Recognition of a lactose-specific EIIA protein by a nanobody

A helical surface that mixes carboxylates with nonpolar side chains poses a double problem: a binder must cover the nonpolar patches without stripping nearby charges of water and leaving them unpaired. The target here, the lactose-specific EIIA component of the phosphotransferase system (PTS) from Bacillota, presents such a surface. All structures, and all verdicts on a mutation's effect on binding, are computed rather than measured.

Target sequence: MTREELELTTIEIVAFAGDARSKYLGALEAANKGDFNKAEELIEEGNECIQEAHKTQTSMIQAEAAGEKIDVGFLVVHAQDHLMTVMLLRDLVKNFINLYKKCN

Starting nanobody, numbered sequentially along its chain: EVQLLESGGGEVQPGGSLRLSCAASGFTYSRSLMSWYRQAPGKQREWVSHILSASSIIYAESVKGRFTISRDNAKNTLYLQMSSLRAEDTAVYYCARRAEIGGRIILVWGQGTLVTVKP

At the outset, the binder's Leu33 in CDR1 and His50 and Leu52 in CDR2 cover a stretch of target helix from Leu8 to Phe16. Binder Ser53, Ser55 and Ser56 hydrogen-bond to target Asp19. In CDR3, Arg98 and Arg104 pair with target Glu12 and Glu68, respectively, while Ile105 and Leu107 supply nonpolar contact.

Round 1 introduces Ser55→Thr/Gly103→Arg, which is predicted to improve binding. Threonine preserves the hydrogen bond to target Asp19, and arginine lies against target Gln62 and Ala66, where glycine had no lasting contact. The added surface is a plausible cause, although neither mutation is tested alone. Both are carried forward.

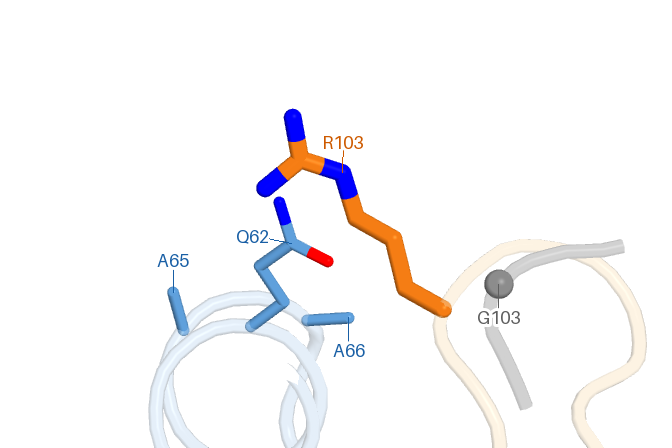
Gly103→Arg near target Gln62, Ala65 and Ala66, with the old side chain in gray, the new one in orange and target residues in blue. The close-ups each come from a single predicted structure, whose polar contacts are dashed; some don't hold up in repeat predictions, and the text doesn't count them.

In round 2, Arg103→Tyr/Ile105→Leu ranks far lower than the best design so far and is dropped. The arginine had rested on target Gln62 and Ala66, and the isoleucine on target Met1, Ser59 and Met60. The variant cannot be placed reliably, so no new contacts can explain the loss.

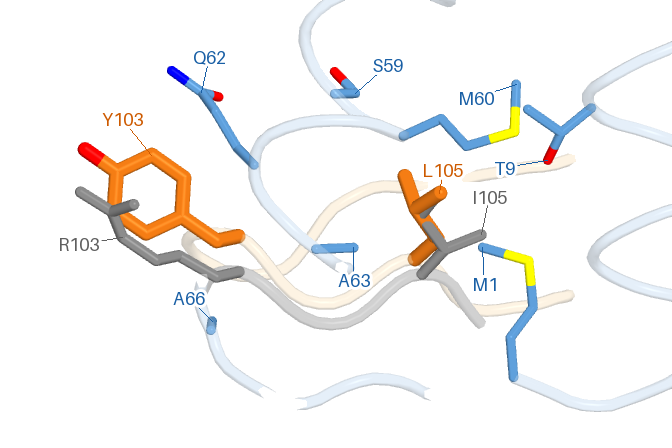
Arg103→Tyr/Ile105→Leu with target Met1, Ser59, Met60, Gln62 and Ala66.

With Glu100→Asp/Leu107→Ile in round 3, the modelled interaction gets much stronger, and both mutations are kept. The shorter acid still hydrogen-bonds to target Ser59, and isoleucine covers target Glu4, Glu5 and Leu8 as leucine did. Binder Arg98 gains contact with target Leu8 and gives up its hydrogen bond to target Thr56. The loop may sit better, but these small shifts hardly explain so large a gain.

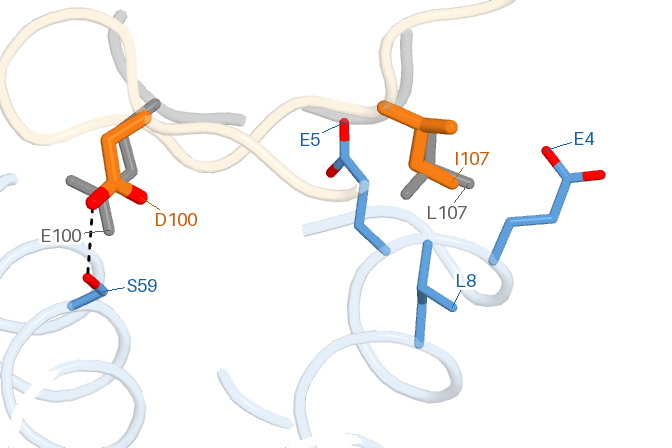
Glu100→Asp/Leu107→Ile beside target Glu4, Glu5, Leu8 and Ser59.

Round 4 tries Leu33→Asn/Ile105→Ser, a pair predicted to be harmful and not retained. Asparagine keeps contact with target Glu12 but loses Ile11. Serine leaves target Met1, Ser59 and Met60 and only grazes Glu5. Binder Arg31 also loses its salt bridges to target Glu48 and Glu52. New contacts elsewhere apparently cannot make up for these losses.

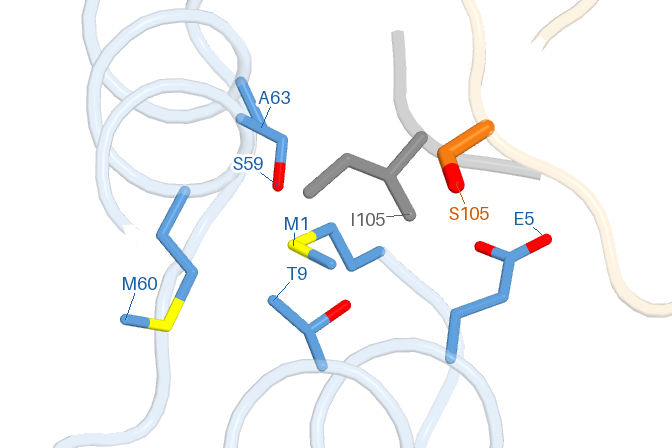
Ile105→Ser among target Met1, Glu5, Ser59 and Met60.

Ser56→Gly/Arg97→Trp, in round 5, is predicted to impair binding severely and is set aside. Both positions are marginal in this model: serine brushes target Ala15 and Asp19, glycine only Asp19, and either residue at position 97 just reaches target Leu8. Binder Leu33 loses target Ile11. A more flexible CDR2 or a bulky indole might disturb the loops, but the contacts leave the cause open.

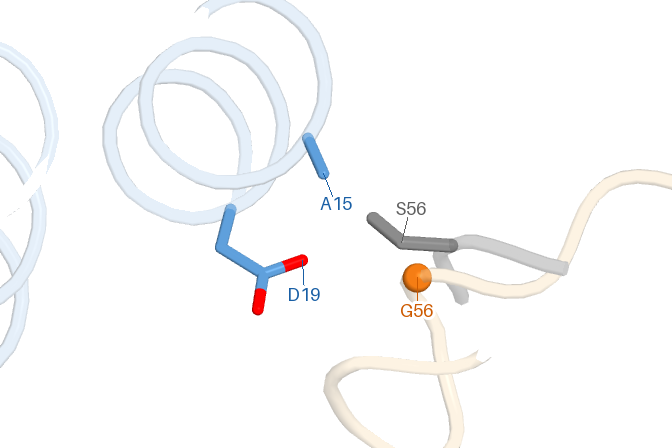
Ser56→Gly next to target Ala15 and Asp19.

Round 6 makes Asp100→Phe/Ile106→Arg, which is predicted to be harmless but brings no gain and is not adopted. The ring lies against target Ser59 and Gln62, perhaps compensating for the lost hydrogen bond to Ser59. Binder position 106 only skims target Glu5 before and after, so its new charge forms no salt bridge.

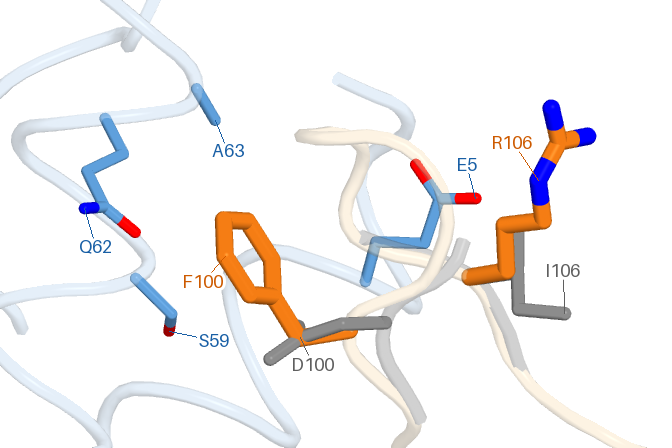
Asp100→Phe/Ile106→Arg with target Glu5, Ser59, Gln62 and Ala63.

In round 7, Arg103→Lys/Arg104→Lys leaves predicted binding about the same, and the arginines stay. Binder Lys103 still covers target Gln62 and Ala66, suggesting that either long basic side chain serves. The salt bridges from binder position 104 to target Glu68 and from binder Arg31 to target Glu52 disappear at little apparent cost.

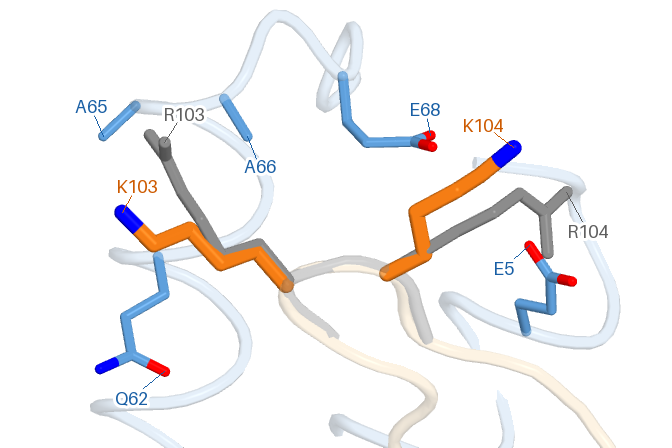
Arg103→Lys/Arg104→Lys near target Gln62, Ala66 and Glu68.

Round 8 brings Arg31→Tyr/Arg104→Gly, and the modelled interaction gets weaker. Tyrosine gives up the salt bridges to target Glu48 and Glu52 for a glancing contact with Phe16. Glycine cannot pair with target Glu68, and binder Arg103 comes away from target Gln62 and Ala66. Removing positive charge near these acids may cost more than exchanging one base for another. The pair is discarded.

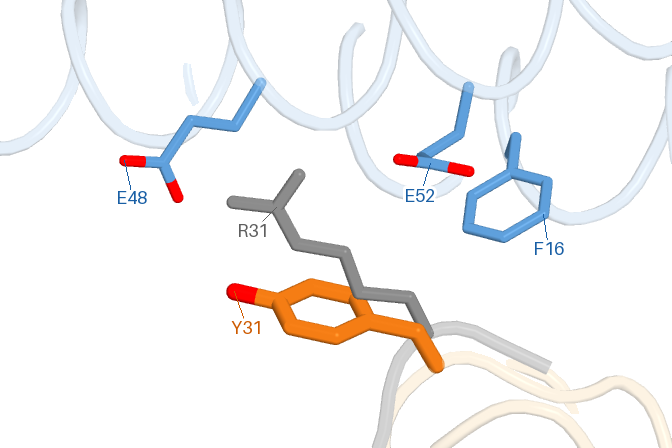
Arg31→Tyr with target Phe16, Glu48 and Glu52.

Ser53→Lys/Ile105→Lys, in round 9, ranks far lower and is rejected. No dependable binding geometry emerges. Serine had hydrogen-bonded to target Asp19, and isoleucine had sat against target Met1 and Met60. Lysine may be too long for the first site or too polar for the second, despite the acidic surroundings.

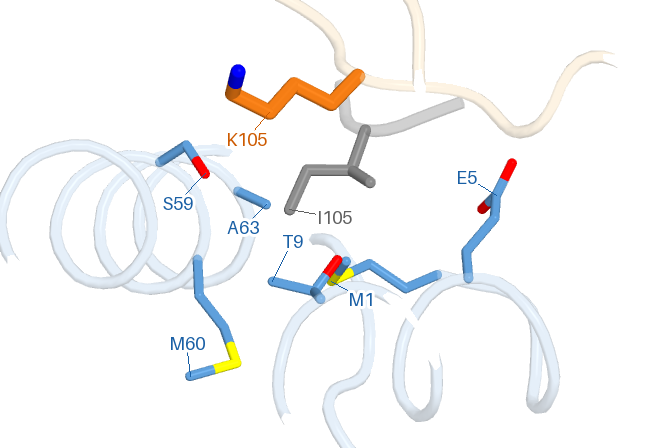
Ile105→Lys among target Met1, Glu5, Ser59 and Met60.

Round 10 tests Ser35→Tyr/Arg103→Ser, which is predicted to impair binding and is not kept. Where serine scarcely reached target Leu8, tyrosine bonds to its backbone and covers both it and Ile11. However, binder Ser103 only brushes target Gln62, Ala66 and their neighbours, and binder Arg98 loses target Leu8. Either these losses outweigh the gains or the tyrosine carries a cost that its contacts do not show.

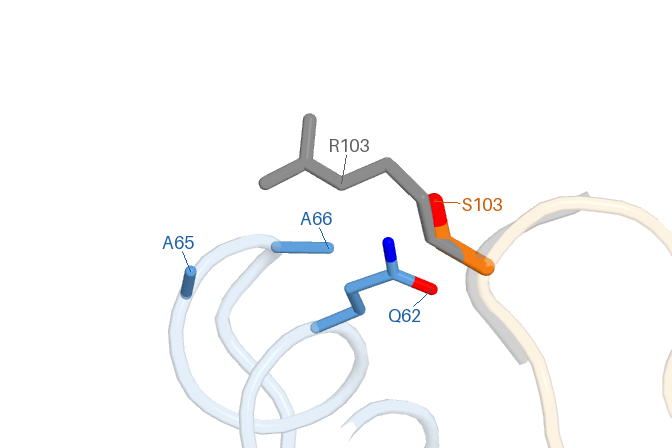
Arg103→Ser beside target Gln62, Ala65 and Ala66.

In round 11, His50→Gln/Leu52→Glu is predicted to be very harmful and is dropped. Histidine had covered target Ile11, and leucine target Ala15, Phe16 and Asp19. The variant's placement is uncertain, but a carboxylate would plausibly be unwelcome on a nonpolar patch beside another acid.

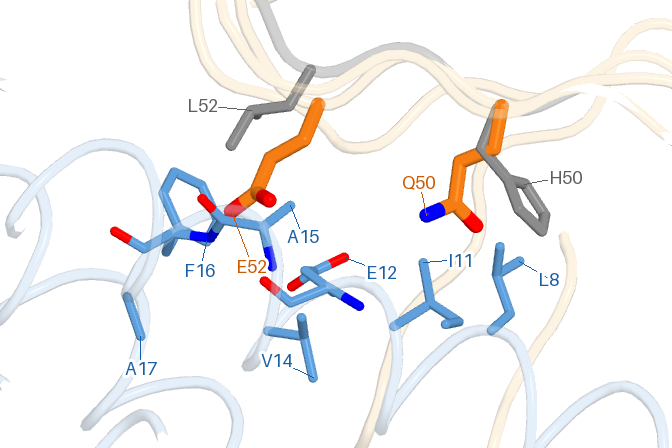
His50→Gln/Leu52→Glu, superimposed on the earlier design's pose, with target Ile11, Glu12, Ala15 and Phe16.

Round 12 makes the single mutation Ile58→Gly, which ranks higher and joins the best design so far. Isoleucine only grazed target Ile11, and glycine makes no lasting contact. Elsewhere, binder Trp47 settles on target Ile11, binder Tyr37 bonds to target Glu7, and binder Ser56 bonds to the backbone of target Ala15, although binder Arg103 loses target Gln62. Removing the side chain seems to let its neighbours approach the helix.

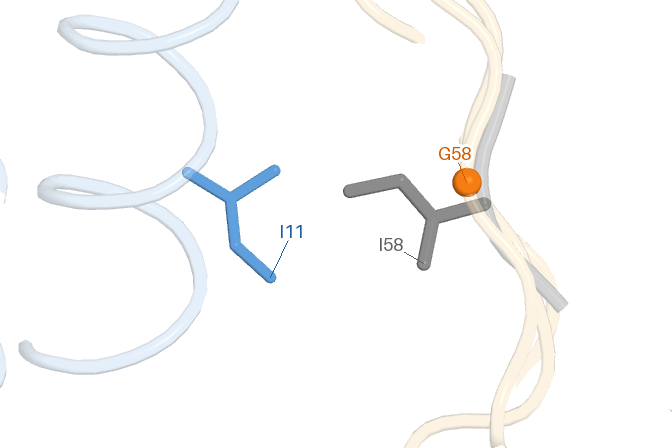
Ile58→Gly near target Ile11.

With Ser56→Arg/Ile105→Asn in round 13, the modelled interaction gets far weaker, and neither is kept. The complex has no trustworthy arrangement. Arginine may not fit where serine bonded to target Ala15 and Asp19, and a polar amide is probably a poor substitute for isoleucine against the target's methionines.

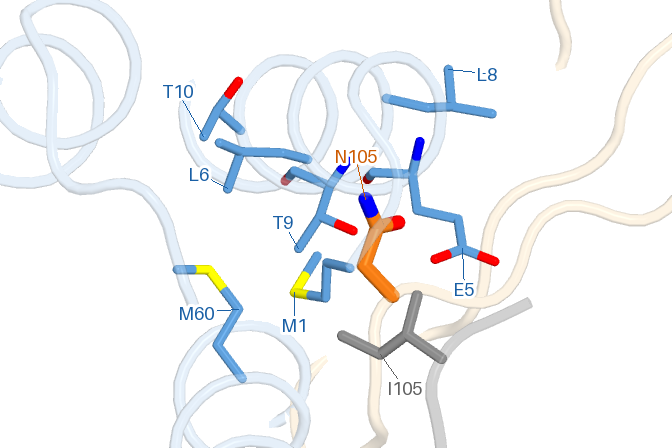
Ile105→Asn, overlaid on the earlier design's pose, with target Met1, Glu5 and Met60.

Round 14, Arg98→Asn/Ile107→His, ranks far lower and is discarded. Arginine had stretched across target Leu8, Thr9 and Thr56 and paired with Glu12, while isoleucine covered target Glu4, Glu5 and Leu8. The new contacts cannot be assigned with confidence. Asparagine's lack of reach and charge could be responsible, as could histidine's polar ring.

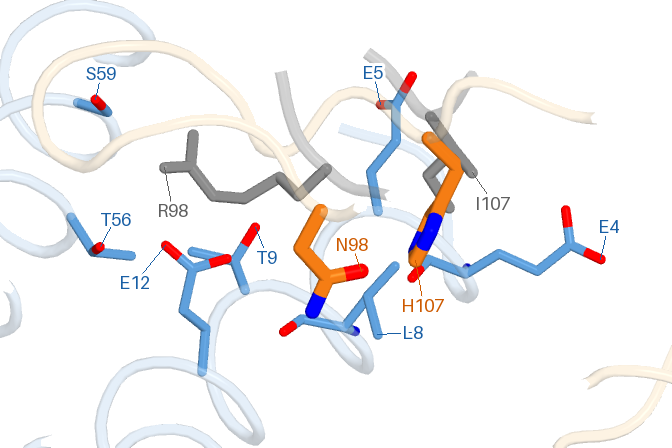
Arg98→Asn/Ile107→His, placed in the earlier design's pose, with target Glu4, Glu5, Leu8 and Glu12.

In round 15, Ser56→Thr/Ile105→Leu is predicted to impair binding greatly and is rejected. Threonine keeps the hydrogen bond to target Asp19 but loses the one to the Ala15 backbone, and binder Thr55 lets go of Asp19. Leucine trades target Glu5 for Ala63, while binder Arg103 loses its backbone hydrogen bond to that alanine. An extra methyl group or a shifted branch may be enough to unseat a closely fitted loop.

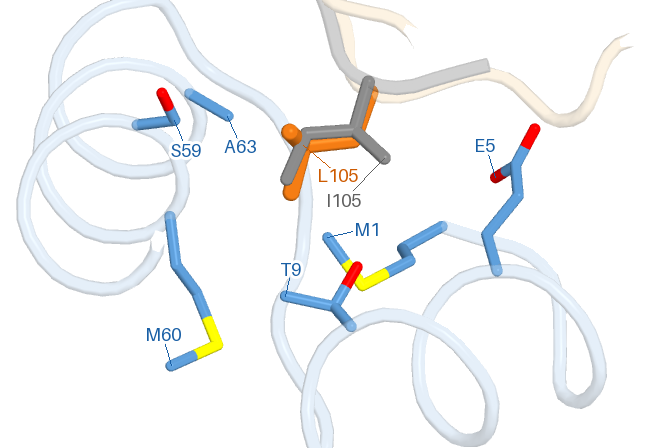
Ile105→Leu among target Met1, Glu5, Ser59, Met60 and Ala63.

Round 16 introduces Asp100→Ile/Ile105→Phe, which is predicted to be strongly harmful and is not adopted. Binder position 100 loses its hydrogen bond to target Ser59, phenylalanine retains only target Met1, and binder Arg103 detaches from target Ala63 and Ala66. Since round 6 tolerated losing that hydrogen bond, suspicion falls on the ring at position 105, though the pairing leaves this unproven.

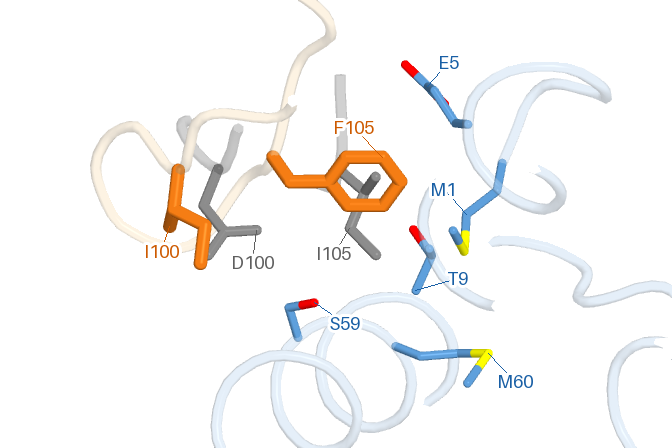
Asp100→Ile/Ile105→Phe with target Met1, Glu5, Ser59 and Met60.

The best design overall is that of round 12. It carries Ser55→Thr/Ile58→Gly/Glu100→Asp/Gly103→Arg/Leu107→Ile, ranks far higher than the starting nanobody and has a confidently predicted interface.

Final sequence: EVQLLESGGGEVQPGGSLRLSCAASGFTYSRSLMSWYRQAPGKQREWVSHILSATSIGYAESVKGRFTISRDNAKNTLYLQMSSLRAEDTAVYYCARRADIGRRIIIVWGQGTLVTVKP

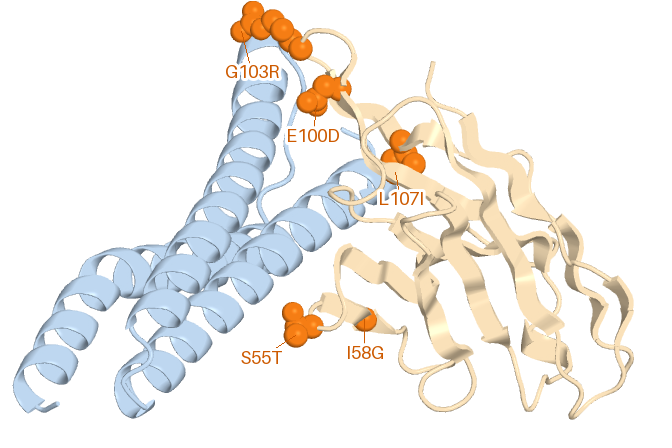
The whole final complex, with the target in pale blue, the binder in pale orange and side chains that differ from the start as orange spheres.

Against this target, the predictions favor a binder that covers the helix from Leu8 to Phe16 with largely nonpolar surface, supplied here by Leu33, Trp47, His50, Leu52 and Ile107, with Gly58 apparently leaving room for a close approach. They favor small hydroxyl side chains at binder positions 53, 55 and 56 around target Asp19, a long arginine at 98 reaching target Glu12, and isoleucine at 105 against target Met1 and Met60. Long basic residues suit binder positions 31, 103 and 104, while position 100 accepts aspartate or phenylalanine beside target Ser59.

The predictions disfavor polar or charged replacements on the nonpolar patches and the removal of positive charge facing the target's acids. Every variant that replaces binder Ser56 or Ile105 ranks lower, even when the change is conservative. Each of those variants carries two mutations, so the blame is never isolated, but the pattern favors leaving both residues as they are.